# Fitting a helical minibinder to a Pseudomonas DUF4352 protein

The surface in question is a patch of β-strands and neighbouring loops on a DUF4352 domain-containing protein from Pseudomonas. It mixes nonpolar side chains with polar and charged ones. The binder is a 68-residue miniprotein with three helices.

Target sequence: MNAVIKRTSFAAGNYVSAEAFANAQLEVNPFNANARLIDKVKTGRNKLDAMCITAIQRSDKNTRVSNTTTRELTFVLPADLAVGKYEVKSRDDVAFSFKNSDGKIYEGVSGEIEIEPASDENVKGRFNINIDMPDNEENIFILKGKFQVLKAG

Starting binder: QDFLDFDNFTQADVESFVFFYRRRLRREDLEEAREILEDAVRDPEKRRRQASLIAVMVRRIVRESRAQ

All structures and binding effects here are computed, not measured, and may be mistaken. Every mutation is in the binder, and each trial is compared with the template, the best design so far. The starting design has no reliably predicted position on the target.

## Helices 2 and 3

Q: Is p.Ala33Val predicted to strengthen the binder's hold on the target?

A: No, predicted binding stays roughly where it was. This helix 2 mutation adds a little nonpolar bulk, but neither version docks convincingly. The template is unchanged.

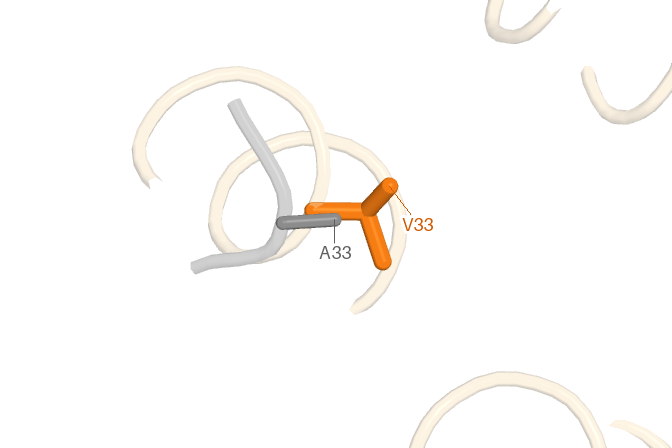
Close-up of p.Ala33Val with no target residue near enough to draw; in the close-ups, old side chains are gray, new ones orange and target residues blue. Throughout, dashed lines are the polar contacts of just the one model drawn; a bond that most other predictions lack is treated as absent in the text.

Q: Is the p.Ser52Val variant predicted to strengthen or weaken binding?

A: Neither; predicted binding stays about the same. Replacing a hydroxyl-bearing side chain with a branched nonpolar one in helix 3 leaves the docking uncertain, and Ser52 stays.

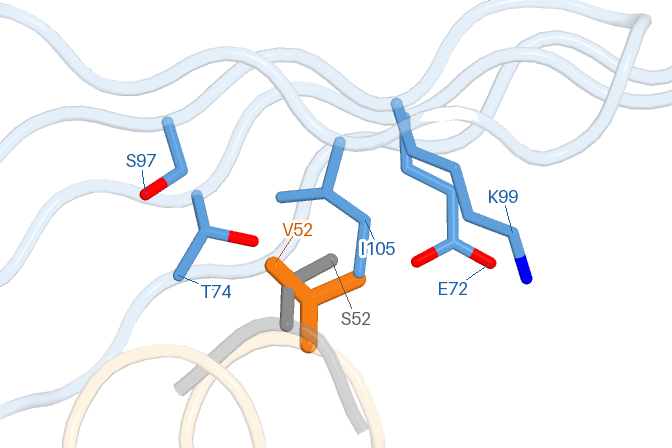
p.Ser52Val with target Glu72, Thr74, Ser97, Lys99 and Ile105.

Q: p.Arg49Lys/p.Arg60Glu: good idea or bad idea for binding?

A: Bad idea by the prediction; binding drops. In helix 3, one mutation keeps a positive charge and the other reverses one. With no dependable pose, contacts cannot explain the drop, and both arginines stay.

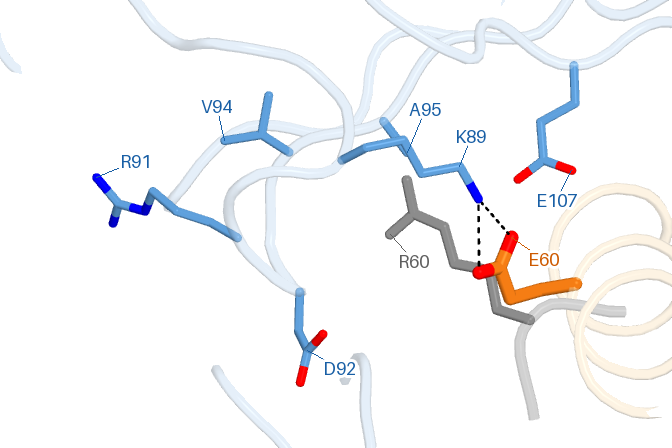
p.Arg60Glu with target residues including Lys89, Arg91, Asp92 and Glu107.

Q: How does predicted affinity change with p.Asp29Glu/p.Gln50Ile?

A: It falls. An acidic side chain in helix 2 lengthens, and an amide in helix 3 gives way to a hydrocarbon. The binder's placement remains unresolved, so the cause is unclear. Neither mutation is kept.

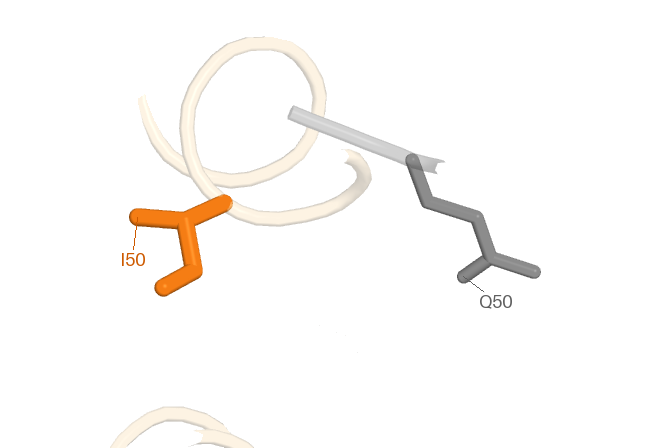
p.Gln50Ile, with the old binder laid onto the new pose and no target residue near enough to draw.

Q: Does p.Arg49Phe strengthen the modelled hold on the target?

A: No, predicted binding gets weaker. An aromatic ring replaces a long, positive side chain in helix 3, again without convincing docking. Both variants that replace Arg49 fare worse, hinting that arginine suits the position, and it stays.

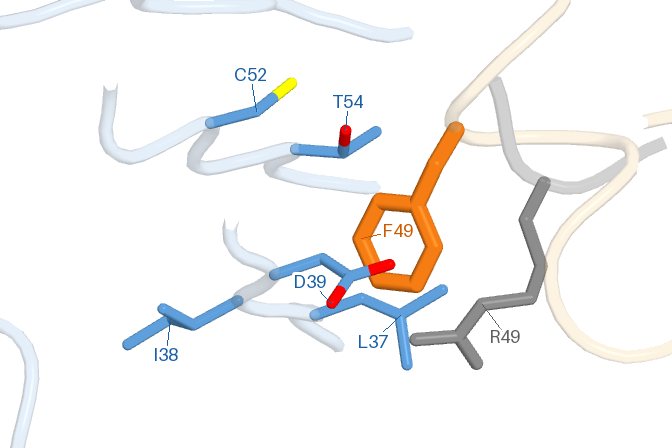
p.Arg49Phe with target Leu37, Ile38, Asp39, Cys52 and Thr54.

## The end and middle of helix 3

Q: Is p.Glu64Arg predicted to strengthen or weaken binding?

A: It is predicted to strengthen it, and the binder now has a credible pose. Near the end of helix 3, Arg64 sits close to target Arg45. Like charges ordinarily repel, so this contact does not explain the gain. Arg64 joins the template.

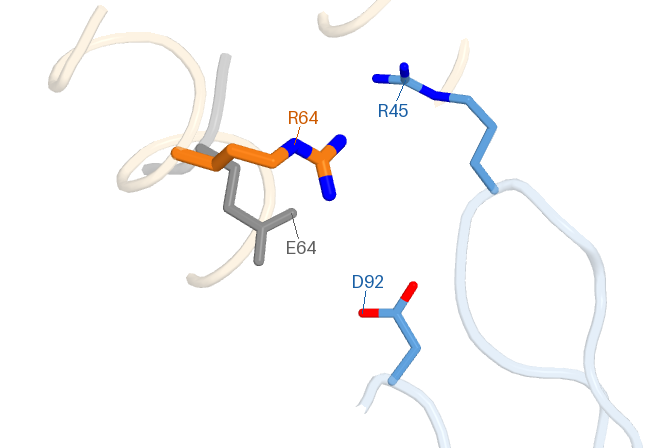
p.Glu64Arg with target Arg45 and Asp92.

Q: p.Lys46Arg/p.Leu53Phe: a good or bad move for binding?

A: A good one; predicted affinity rises. Both sites are in helix 3, and position 46 has no lasting target contact with either side chain. Leu53 packs against target Val41 and Cys52, while Phe53 also reaches target Thr43 and Val76. Binder Gln50 now rests against target Asp39 too.

The broader ring plausibly covers this largely nonpolar patch better, although the paired mutations prevent firm credit. Both carry forward.

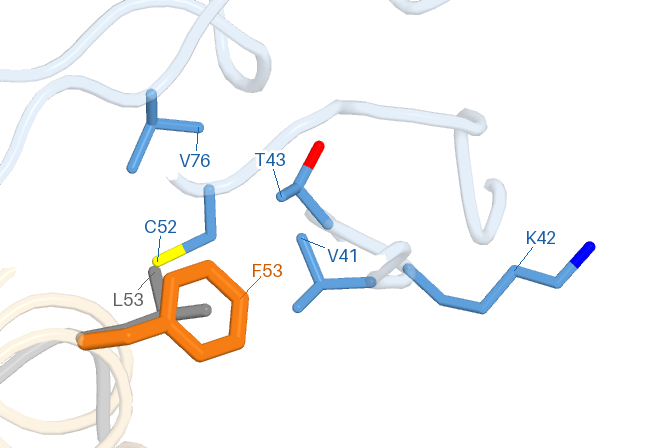
p.Leu53Phe with target Val41, Lys42, Thr43, Cys52 and Val76.

Q: What happens to predicted affinity with p.Phe6Tyr/p.Met57Glu?

A: It rises. Position 6, in a loop, makes no consistent target contact before or after. Met57 in helix 3 makes none either, but Glu57 lies against target Thr43 and hydrogen-bonds to it and to the backbone of target Gly44. A carboxylate accepts such bonds far better than methionine does.

Three salt bridges also appear: binder Asp7 to target Lys99, binder Glu32 to target Lys47, and binder Arg59 to target Glu107. Binder Glu32 loses a hydrogen bond to the backbone of target Arg45, and binder Arg60 loses those to the backbones of target Arg91 and Val94. Glu57 is the likelier contributor, but it is not tested alone here. Both mutations enter the template.

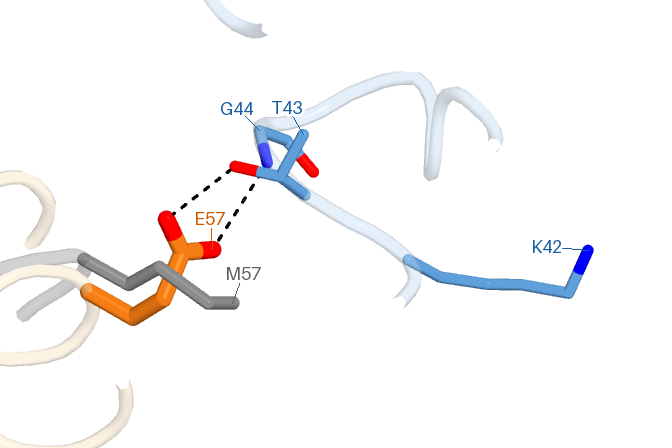
p.Met57Glu with target Lys42, Thr43 and Gly44.

## Helix 3 across the target's strands

Q: Does p.Ser52Trp/p.Arg60Asn give a stronger predicted hold?

A: No, predicted binding gets far weaker, and the binder no longer docks reliably. In the template, Ser52 nestles against target Ile105. Arg60 hydrogen-bonds to target Thr43 and engages target Asp92 through packing, a salt bridge and a backbone hydrogen bond.

Tryptophan may be too bulky, and asparagine lacks arginine's reach and charge. Either could be responsible, and both are discarded.

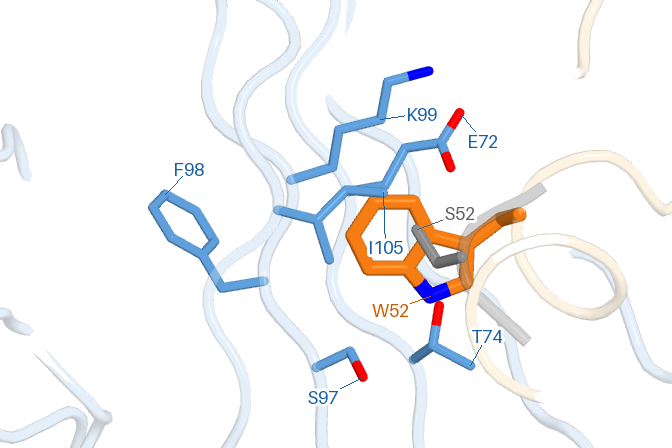
p.Ser52Trp with target Glu72, Thr74, Ser97, Phe98, Lys99 and Ile105.

Q: Is p.Arg59Glu expected to strengthen or weaken binding?

A: It is expected to weaken it sharply. Arg59 forms a salt bridge with target Glu107 and a hydrogen bond to the backbone of target Ile105. With glutamate, the predicted pose becomes unreliable. The reversal probably removes both links and sets one acid against another. Arg59 stays.

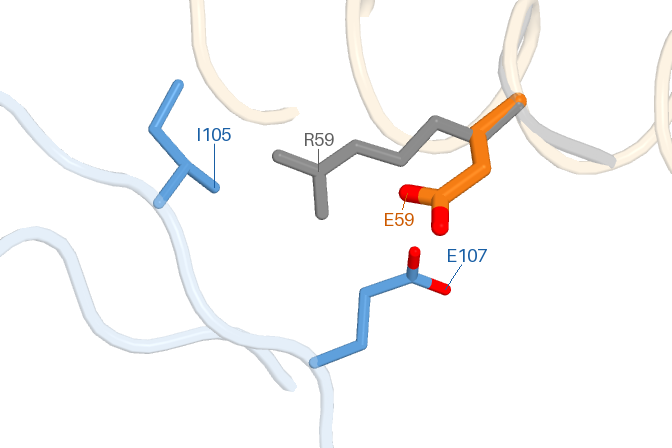
p.Arg59Glu, laid onto the earlier design's pose, with target Ile105 and Glu107.

Q: p.Phe53Leu/p.Arg64Glu: good idea or bad idea?

A: Bad idea in the model; binding drops steeply. Leu53 keeps only target Val41 from the patch that Phe53 covers. Arg64 packs against target Arg45, whereas Glu64 forms a salt bridge with it but lies near negatively charged target Asp92. Binder Gln50 loses its packing on target Asp39, and binder Glu57 and Arg60 lose their hydrogen bonds to target Thr43.

The two reversions cannot be separated, but a new salt bridge evidently does not guarantee a better design. The template keeps Phe53 and Arg64.

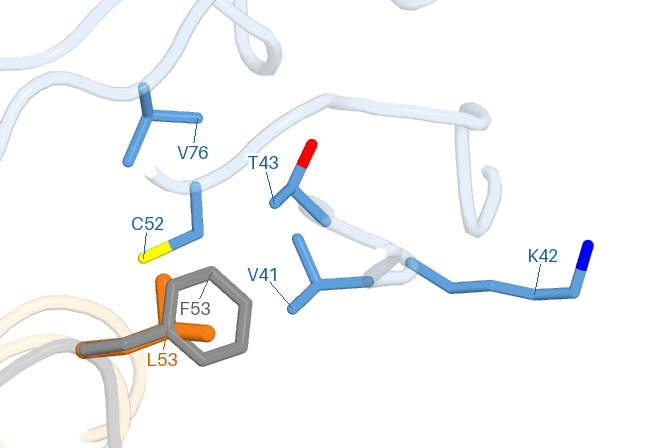
p.Phe53Leu with target Val41, Lys42, Thr43, Cys52 and Val76.

Q: What change in predicted affinity follows p.Gln50Asn?

A: Predicted affinity holds about steady. Gln50 packs against target Asp39, and the shorter Asn50 does the same while adding a hydrogen bond to it. Either amide seems to suit this spot, so Gln50 remains.

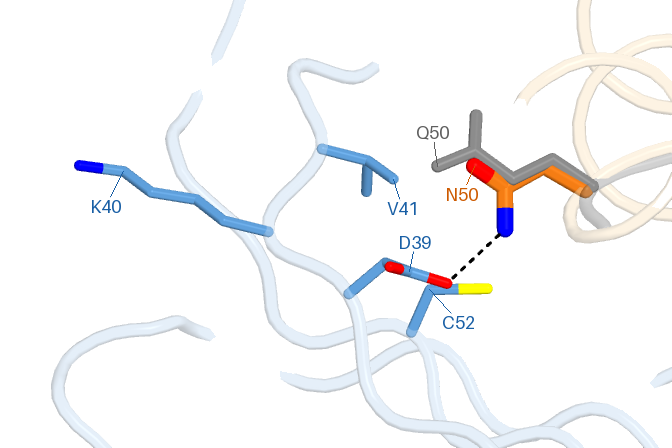
p.Gln50Asn with target Asp39, Lys40, Val41 and Cys52.

Q: Does p.Ser52His tighten the predicted hold on the target?

A: No, predicted binding gets much weaker. Ser52 touches only target Ile105. His52 hydrogen-bonds to target Glu72, Thr74 and Ser97, and packs against these plus Phe98, Lys99 and Ile105. Elsewhere, binder Asp29 loses its salt bridge to target Arg45, and binder Arg60 stops packing on target Asp92.

Despite its many contacts, the ring may wedge the helix out of its preferred seat. A size limit would also fit the tryptophan result and the neutral one for the smaller valine, though valine was tried before there was a settled pose. Ser52 stays.

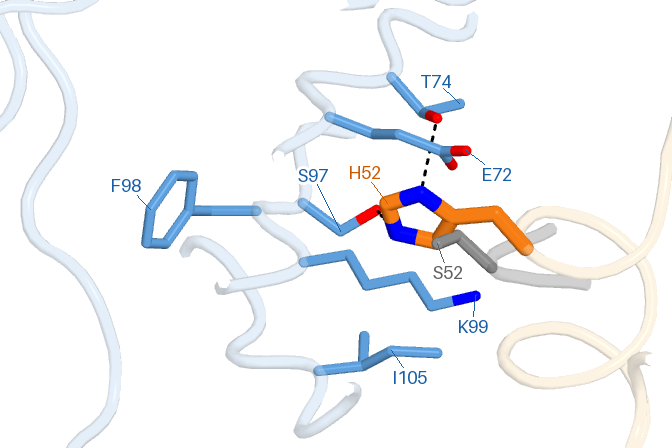
p.Ser52His with target Glu72, Thr74, Ser97, Phe98, Lys99 and Ile105.

## Helices 1 and 2 and the target's loops

Q: Is the p.Ile36Val/p.Arg60His variant predicted to strengthen or weaken binding?

A: It is predicted to weaken it. Ile36 in helix 2 only grazes target Lys47, and Val36 has no lasting contact. His60 gives up arginine's links to target Thr43 and Asp92 for a hydrogen bond to target Glu107. A shorter, mostly neutral side chain is probably a poor partner for that aspartate, though Val36 may contribute to the loss. Neither is kept.

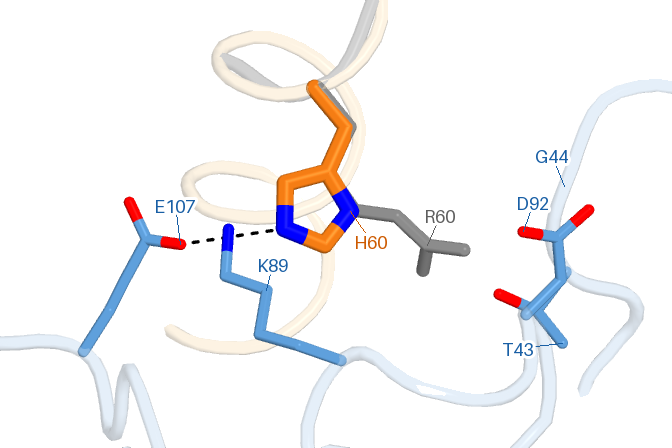
p.Arg60His with target Thr43, Gly44, Lys89, Asp92 and Glu107.

Q: p.Arg22Glu: a good or bad move for binding?

A: A good one; predicted affinity rises. Position 22 in helix 1 has no persistent target contact with either charge, and the salt bridge from binder Glu32 to target Lys47 disappears. The contacts do not explain the gain, which might instead reflect the binder's overall charge or its own fold. Glu22 joins the template.

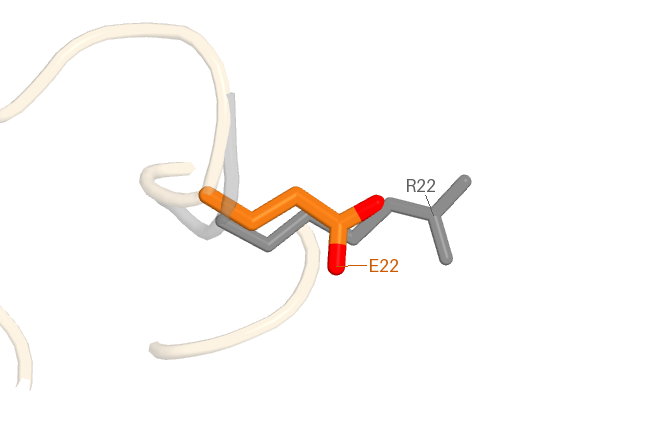
p.Arg22Glu, with no target residue near enough to draw.

Q: How does predicted affinity respond to p.Glu57Lys?

A: It falls a long way. Lys57 trades glutamate's contacts with target Thr43 and Gly44 for a hydrogen bond to the backbone of target Lys42. Binder Arg60 also lets go of target Asp92 and bonds to the backbone of target Val94 instead.

Lysine cannot accept hydrogen bonds as glutamate does, and it brings positive charge to a stretch of the target already rich in it. This single mutation supports the inference that Glu57 helps anchor the helix, and Glu57 stays.

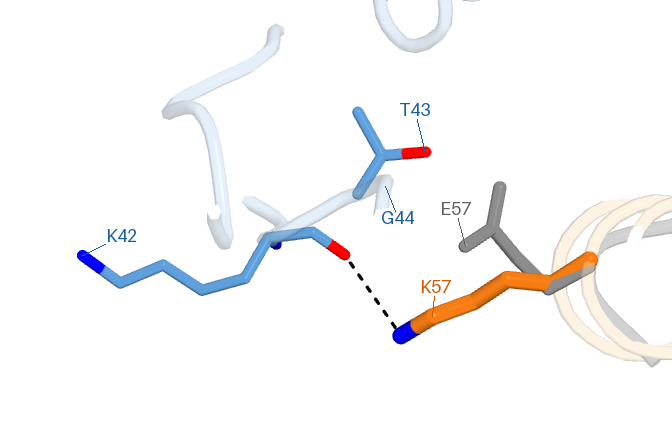
p.Glu57Lys with target Lys42, Thr43 and Gly44.

Q: Does p.Glu32Arg/p.Arg60Tyr strengthen the computed hold on the target?

A: No, predicted binding gets far weaker, and no trustworthy pose remains. In the template, Glu32 in helix 2 brushes target Gly44 and Arg45, while Arg60 holds target Asp92. Arg32 could be repelled by that basic loop, and tyrosine cannot replace the salt bridge. The two effects are not separable, and neither mutation is kept.

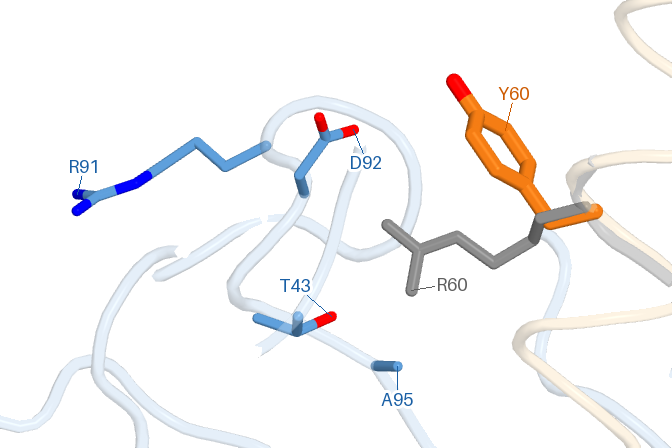
p.Arg60Tyr, laid onto the earlier design's pose, with target Thr43, Arg91, Asp92 and Ala95.

## The whole interface

The best design carries p.Phe6Tyr/p.Arg22Glu/p.Lys46Arg/p.Leu53Phe/p.Met57Glu/p.Glu64Arg. It is predicted to bind far better than the start, with a confidently modelled interface.

Final binder: QDFLDYDNFTQADVESFVFFYERRLRREDLEEAREILEDAVRDPERRRRQASFIAVEVRRIVRRSRAQ

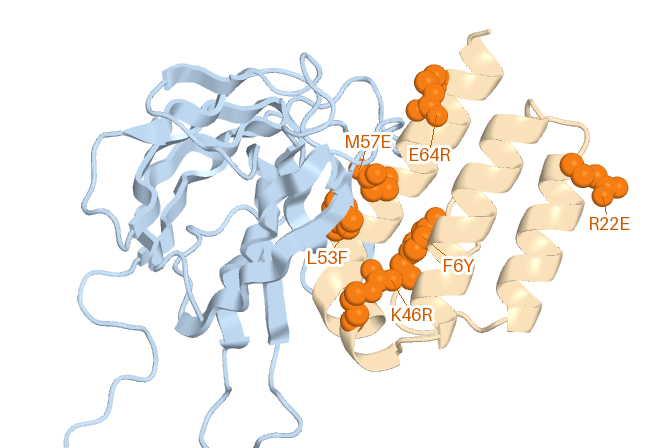
The final complex, with the target pale blue, the binder pale orange and side chains that differ from the start as orange spheres.

The predictions favor an interface carried by helix 3. At its centre, they favor a broad nonpolar side chain, Phe53, over target Val41, Thr43, Cys52 and Val76. Beside it, they favor a hydrogen-bond acceptor, Glu57, at target Thr43 and Gly44, and a small residue, Ser52, against target Ile105.

Around this core, long positive side chains meet the target's acids. Binder Arg49 pairs with target Asp39, binder Arg59 and Arg63 with target Glu107, and binder Arg60 with target Asp92. Every variant replacing Arg60 fares worse, though each includes a second mutation. Either amide serves at binder position 50, and binder Asp7 adds a salt bridge to target Lys99. Binder Arg64 and Glu22 are also favored, for reasons their contacts leave open.

The predictions argue against rings at binder position 52, charge reversals at 57 or 59, and judging a mutation by its new contacts without checking what the rest of the interface loses.